# Fitting a nanobody to a helical face of a Succinivibrio protein

The surface covered by this nanobody was a largely helical patch of aromatic and aliphatic side chains, with a strand on one side and an acidic loop on the other. It belonged to a PD-(D/E)XK nuclease domain-containing protein from Succinivibrio. Every structure and every effect on binding described here was predicted by a model rather than measured.

Target sequence: MTSEASPYSREECQKALIKVFSAALNTFGYDDNEAFKSEHYCRDIIYFTLSLSGISAQREVISAKGRADLVVELTDKRYVFEFKLADTKSSEDKLLEEAVEQTKDKRYGEILPIKDLIRFAVVVNSNEKAVTEWKIVDIGL

Starting nanobody: QVQLVETGGGLVQPGGSLRLSCTASGFKKNRPFSTWYRQAPGKQRELVAVIPSKKRFANYTDSVRGRFTISRDNTKNMVYLQMNSLKPEDTAVYYCNVDDKPSWGQGTQVTVSS

Predicted complex (target, then binder):
Amino acid sequence: MTSEASPYSREECQKALIKVFSAALNTFGYDDNEAFKSEHYCRDIIYFTLSLSGISAQREVISAKGRADLVVELTDKRYVFEFKLADTKSSEDKLLEEAVEQTKDKRYGEILPIKDLIRFAVVVNSNEKAVTEWKIVDIGL
Amino acid sequence: QVQLVETGGGLVQPGGSLRLSCTASGFKKNRPFSTWYRQAPGKQRELVAVIPSKKRFANYTDSVRGRFTISRDNTKNMVYLQMNSLKPEDTAVYYCNVDDKPSWGQGTQVTVSS
Repeated sequence: MTSEASPYSREECQKALIKVFSAALNTFGYDDNEAFKSEHYCRDIIYFTLSLSGISAQREVISAKGRADLVVELTDKRYVFEFKLADTKSSEDKLLEEAVEQTKDKRYGEILPIKDLIRFAVVVNSNEKAVTEWKIVDIGL
Repeated sequence: QVQLVETGGGLVQPGGSLRLSCTASGFKKNRPFSTWYRQAPGKQRELVAVIPSKKRFANYTDSVRGRFTISRDNTKNMVYLQMNSLKPEDTAVYYCNVDDKPSWGQGTQVTVSS
């Protein structure tokens, strides 16, 4: 038995999820630039990719304070995502902060059954057809 | 109001084929995706196939890849699922969807048995 942590660190797993999102956007967003002007389109591409891989995912998950864009149930964790769509590089930082603040305000993912929550704020750039900024959102208990 | 009508199901032997059809009405003009789902008894509804409005990159769950083909006719507002080389594990109620909100038709039963 090794003294090291599990084969994948928490950060490595998080980065892997984001890479899957970008790959899905690039694959299914090809040649559909007008559709890429919708946050729902981007979320849906990601949702379909995860679902066809057998991963439990749900869109527009309702709680008392709001509606989460995407919730992924993987192992013993609940991953919650808030998406913003940017069409320029210069707007990405502001949109990321808006997603962070919205996520904190709404406290997405506090639903039954109780699970460990990881909340993401995610910016998709419509011209790059990829996730270009993202951040884990920490909410005090 | 969105209305979905699935047809084309039936009883078929293993190795057989069926073609499912879906008529969709009441949708807004911009419908970026069309899908087929299925639900076997006692199981959750699962996504089987998706095709975008441009029809360029259909995608499938692994268990049906190479056997099923999703297609759409935007002129007739129809979505199809051609199912070949059917297996008993394909037995389910099949549902189409073209909306990102829960709005389901009655589905069409596909039964594959020897």

Numbering runs sequentially along each chain, and residues belong to the binder unless assigned to the target. At the start, F33, T35, L47 and V50 surrounded target F48, while P32 and F33 met target Y41. F57 and N59 lay against target F28, and R56 formed a salt bridge with target D31.

## Step 1: F33->Y/T35->N/F57->I

With F33->Y/T35->N in CDR1 and F57->I in CDR2, computed binding went down. Y33 added hydrogen bonds to target D44 and R59 but gave up the contact with target Y41. N35 only grazed target F48, and I57 left target F28. The new polar bonds apparently did not repay the lost packing, and the starting design remained the current lead.

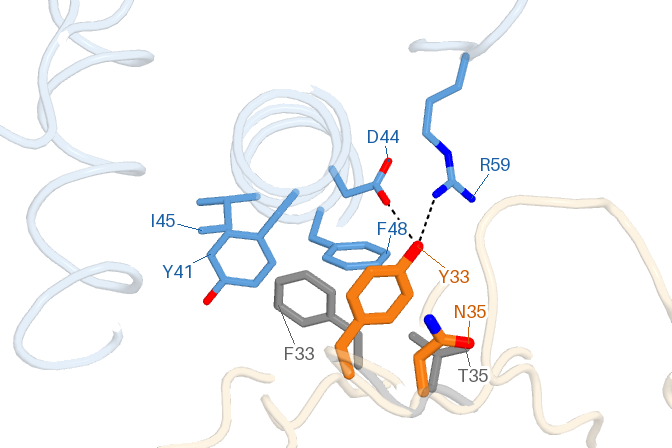
F33->Y/T35->N near target Y41, D44, F48 and R59, with old side chains gray, new ones orange and target residues blue. In every panel, a dashed line is a polar contact in that particular model; a bond that most other predictions lack is treated as absent in the text.

## Step 2: F33->K/F57->L

Computed binding fell sharply with F33->K/F57->L. The model could not place this variant reliably, leaving no new contacts to interpret. One plausible cost was trading the ring that lay against target Y41 and F48 for a flexible, charged chain.

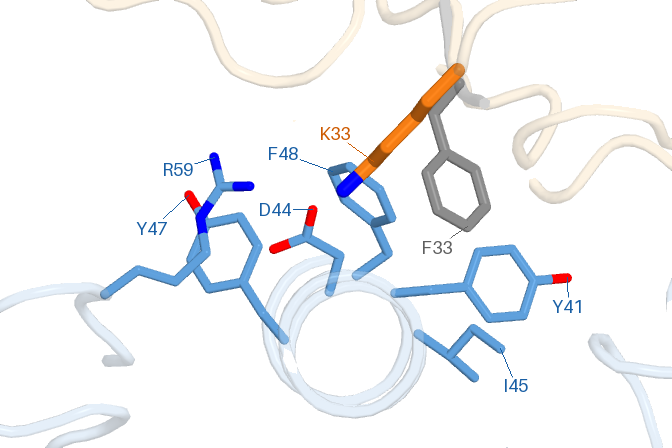
F33->K overlaid on the earlier pose, near target Y41, D44 and F48.

## Step 3: P32->Y/P52->T/A58->T

Combining P32->Y in CDR1 with P52->T/A58->T in CDR2 sent computed binding up. Proline at 32 had touched only target Y41, whereas the longer tyrosine also reached target D32, E34 and A35. T52 picked up target F28, and T58 stayed off the interface. In CDR3, D99 gained a hydrogen bond to target Y41, and D100 met target F48. The wider footprint probably helped, and all three substitutions were carried forward.

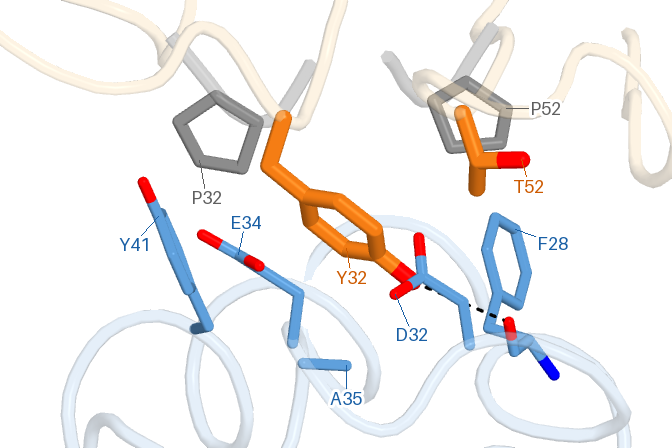
P32->Y/P52->T with target F28, D32, E34, A35 and Y41.

## Step 4: T35->R/F57->V/D100->Y

The substitutions T35->R/F57->V/D100->Y, one in each CDR, lowered computed binding. D100 had formed a salt bridge with target R59, which tyrosine could not keep, although it hydrogen-bonded to target E60. R35 brought a positive charge near that same target arginine, so the electrostatics likely suffered twice. V57 held target F28 but lost target T27.

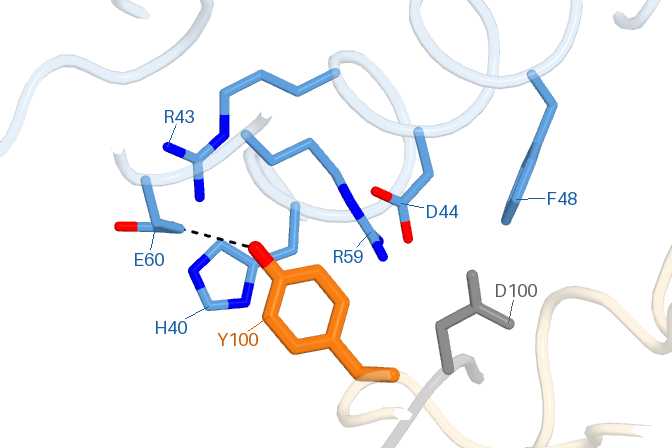
D100->Y among target H40, D44, R59 and E60.

## Step 5: F33->Y/S53->G/R56->N

Computed binding rose with F33->Y/S53->G/R56->N, which became the current lead. Y33 kept its ring against target Y41 and F48 and added a hydrogen bond to target D44. In CDR2, N56 surrendered the salt bridge to target D31, but the backbones of K54 and K55 now bonded to that aspartate, and T52 bonded to target Y41 as D99 let go. Glycine at 53 may have let the loop settle closer, though no substitution was tested alone.

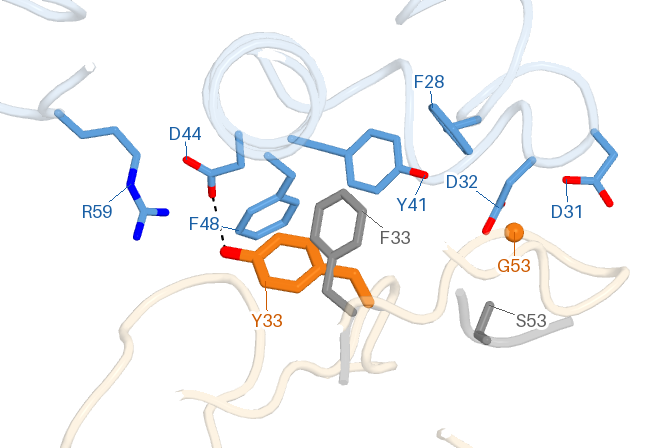
F33->Y/S53->G with target D31, D32, Y41, D44 and F48.

## Step 6: Y32->A/Y33->M/K54->R

After Y32->A/Y33->M/K54->R, computed binding dropped steeply. Alanine no longer reached target E34 and A35. Methionine still lay against target Y41 and F48 but lacked the hydrogen bond to target D44, and R54 lost the backbone bond to target D31. Any of these losses could have contributed.

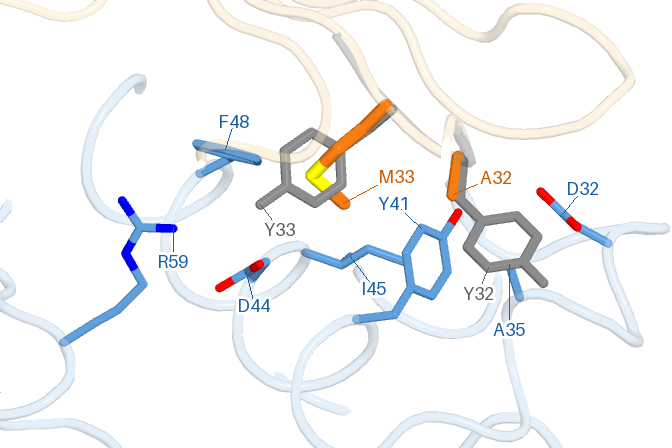
Y32->A/Y33->M near target A35, Y41, D44 and F48.

## Step 7: Y32->N/N59->L

The pair Y32->N/N59->L took computed binding far down. The smaller N32 retained target A35 and Y41 but lost target E34, while L59 in CDR2 touched target F28 and L52 just as asparagine had. Losing the ring at 32 may have mattered, but these modest contact changes hardly explained so large a fall.

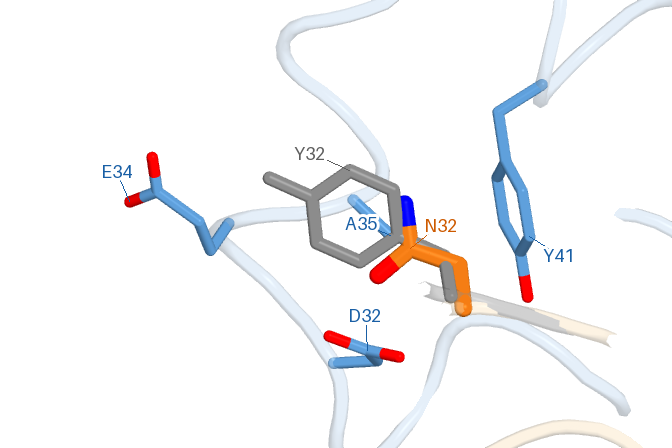
Y32->N beside target D32, E34, A35 and Y41.

## Step 8: Y32->H/K55->H/F57->D

With Y32->H/K55->H/F57->D, computed binding stayed about level, and the current lead was kept. H32 preserved the tyrosine's contacts and hydrogen-bonded to target D32. H55 kept the backbone bond to target D31 and added another hydrogen bond to it. D57 bonded to the backbone of target G29 but sat near target D31, where repulsion may have offset the gains.

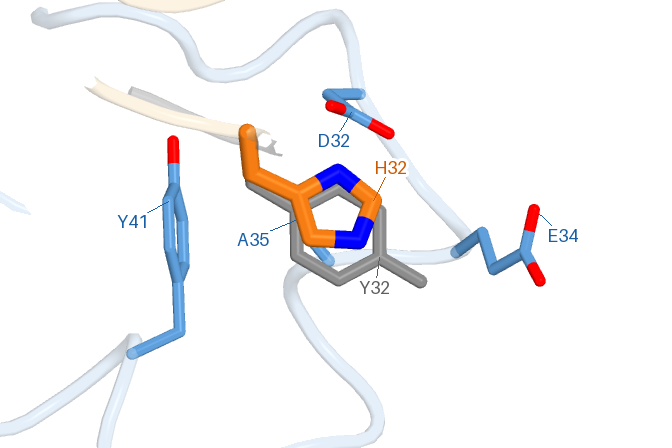
Y32->H beside target D32, E34, A35 and Y41.

## Step 9: V50->L/K54->R/F57->G

Three CDR2 substitutions, V50->L/K54->R/F57->G, brought computed binding down. L50 met target F48 as valine had, but R54 lost the backbone bond to target D31, and glycine left no side chain to cover target F28. A looser hold on this target loop seemed the likeliest cause.

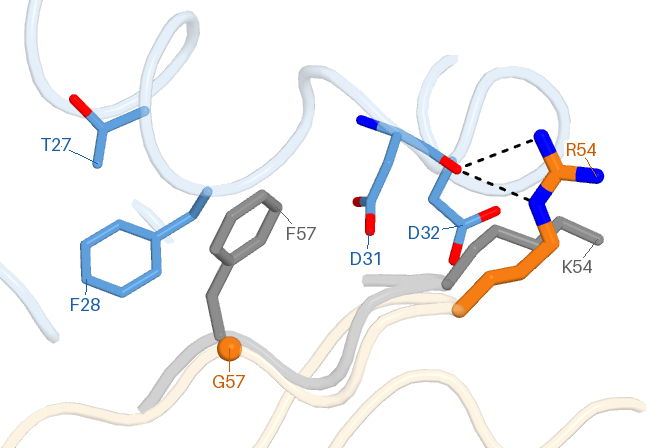
K54->R/F57->G with target T27, F28, D31 and D32.

## Step 10: Y33->L/T52->V/K54->N

Computed binding went far down with Y33->L/T52->V/K54->N, and no dependable arrangement of the complex emerged. Leucine and valine lacked the hydroxyls of Y33 and T52, which had bonded to target D44 and Y41 respectively. That offered a chemical explanation, but there were no contacts to check it against.

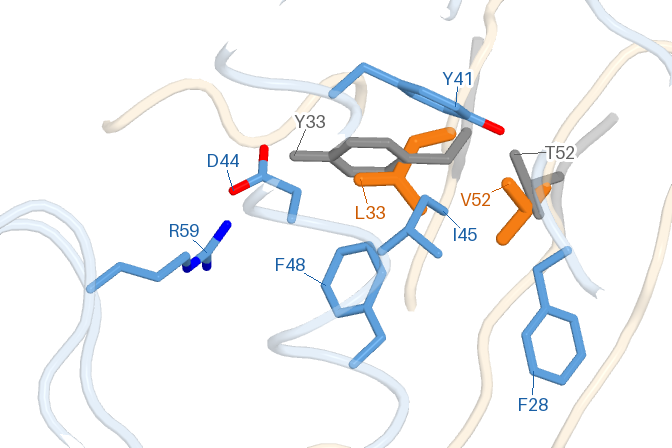
Y33->L/T52->V superimposed on the earlier pose, near target F28, Y41, D44 and F48.

## Step 11: T35->F/K54->R

Introducing T35->F/K54->R cut computed binding heavily. F35 still touched target F48, but V50 lost that contact, and framework Y37 lost its hydrogen bond to target R59, suggesting that the bulky ring crowded its neighbours. R54 again lacked the backbone bond to target D31. A new bond from T61 to the backbone of target L52 evidently did not compensate.

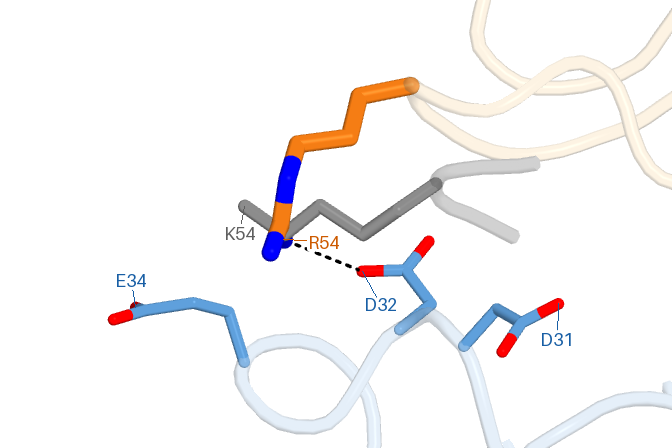
K54->R near target D31, D32 and E34.

## Step 12: Y33->T/G53->Q

Y33->T/G53->Q produced a large drop in computed binding. The short threonine retained only target F48. Q53 settled against target Y41, while Y32 came away from target E34, A35 and Y41. Either a smaller residue at 33 or a larger one at 53 could have unseated CDR1.

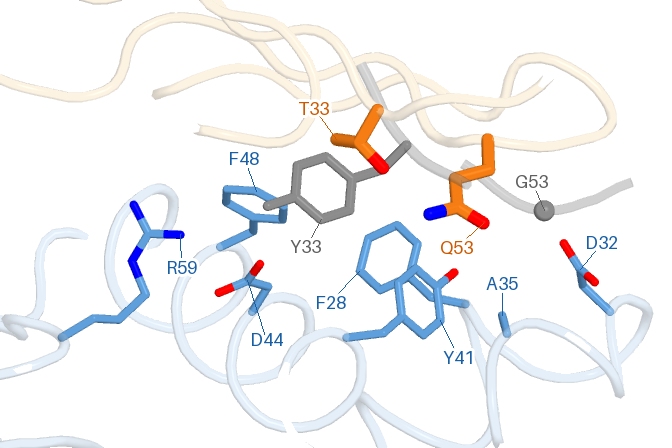
Y33->T/G53->Q with target A35, Y41, D44 and F48.

## Step 13: Y33->H/V50->T

Computed binding sank markedly with Y33->H/V50->T. Histidine kept the tyrosine's packing partners but not its hydrogen bond to target D44, perhaps for lack of reach. T50 put a polar group into the contact with target F48, and T52 lost its bond to target Y41. Similar packing was apparently not enough.

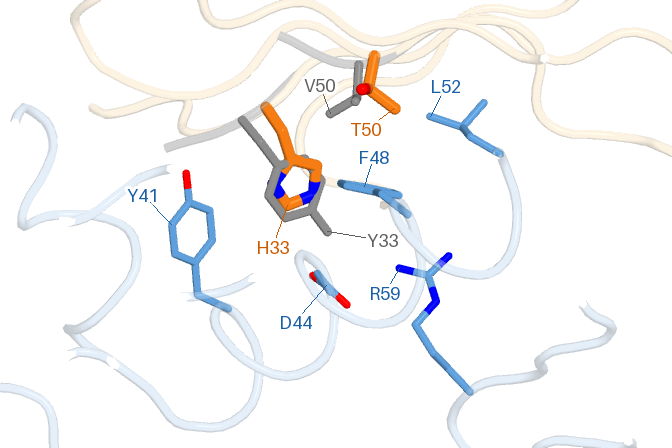
Y33->H/V50->T near target Y41, D44, F48 and L52.

## Step 14: F57->A/D99->F

With F57->A/D99->F, computed binding went up, and both substitutions entered the current lead. D99 in CDR3 had made no lasting contact, whereas phenylalanine lay against target H40 and Y41, two rings well suited to an aromatic partner. A57 still touched target F28, now joined by V50, but left target D31. The new aromatic packing was a plausible source of the gain, although the two changes were not separated.

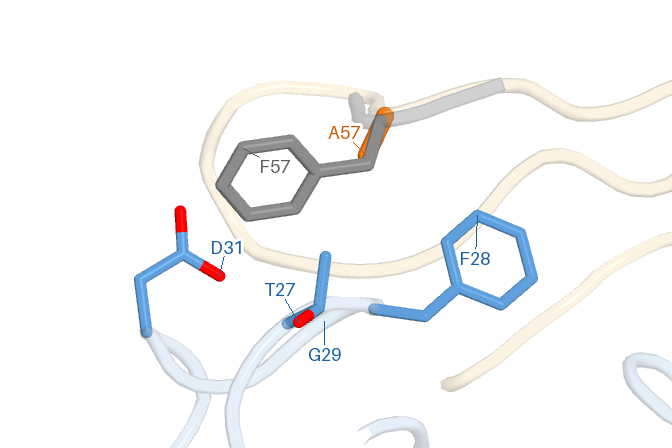
F57->A beside target T27, F28, G29 and D31.

## Step 15: Y33->R/V50->F/T52->M

The set Y33->R/V50->F/T52->M drove computed binding far down, and the model found no trustworthy placement. Arginine introduced a charge beside target F48, while the larger residues at 50 and 52 may have overfilled the space around target F28. Both explanations remained conjecture.

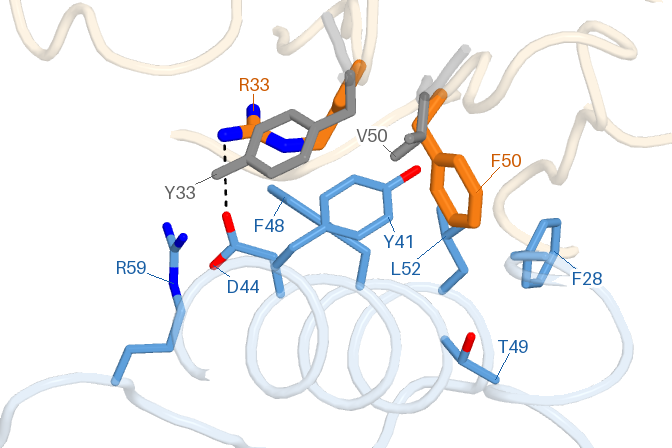
Y33->R/V50->F overlaid on the earlier pose, near target F28, D44, F48 and L52.

## Step 16: Y33->F/T52->N/K54->R

Following Y33->F/T52->N/K54->R, computed binding fell a long way. F33 packed broadly but could not hydrogen-bond to target D44, and N52 kept the bond to target Y41 while losing target F28. R54 formed salt bridges with target D32 and E34, yet both backbone bonds to target D31 disappeared. The added charge pairs seemingly could not replace what was lost.

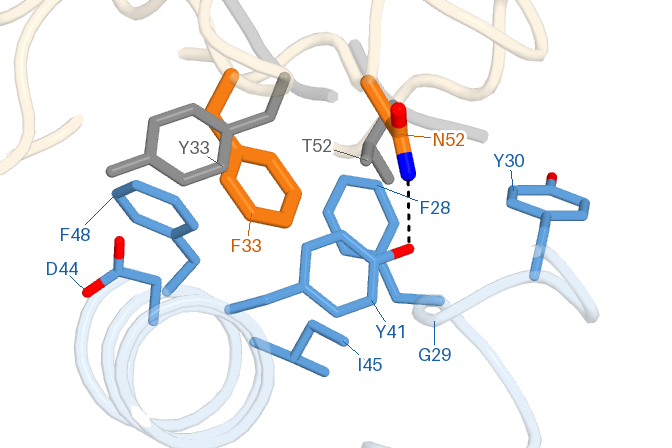
Y33->F/T52->N with target F28, Y41, D44 and F48.

## The final design and what this target wants

The best design came from step 14, with a confidently modelled interface and computed binding far above the start. It carried P32->Y/F33->Y/P52->T/S53->G/R56->N/F57->A/A58->T/D99->F.

Final nanobody: QVQLVETGGGLVQPGGSLRLSCTASGFKKNRYYSTWYRQAPGKQRELVAVITGKKNATNYTDSVRGRFTISRDNTKNMVYLQMNSLKPEDTAVYYCNVFDKPSWGQGTQVTVSS

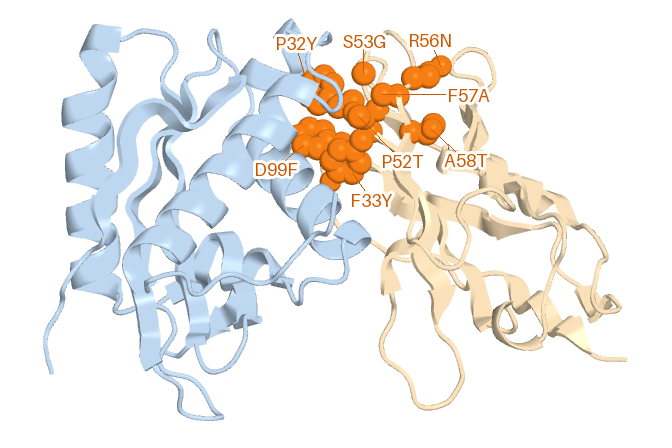
The final complex, with the target pale blue, the binder pale orange and side chains that differ from the start as orange spheres.

The predictions favored three aromatic residues around target Y41: a ring at 32 reaching target E34 and A35, tyrosine at 33 covering target F48 and bonding to target D44, and phenylalanine at 99 beside target H40. They also favored compact residues at 35 and 50 against target F48, and threonine at 52 to combine packing on target F28 with a hydrogen bond to target Y41. The G53, K54 and K55 stretch offered its backbone to target D31, while alanine sufficed at 57. Y37, L47 and N59 completed the interface.

Since substitutions always came in groups, the cautions are inferences. The predictions disfavored designs that replaced Y33, removed the ring at 32, enlarged 35 or 50, or put positive charge near target R59. Every variant with arginine at 54 also lost computed binding, suggesting that the acidic loop was better met by well-placed backbone hydrogen bonds than by extra salt bridges.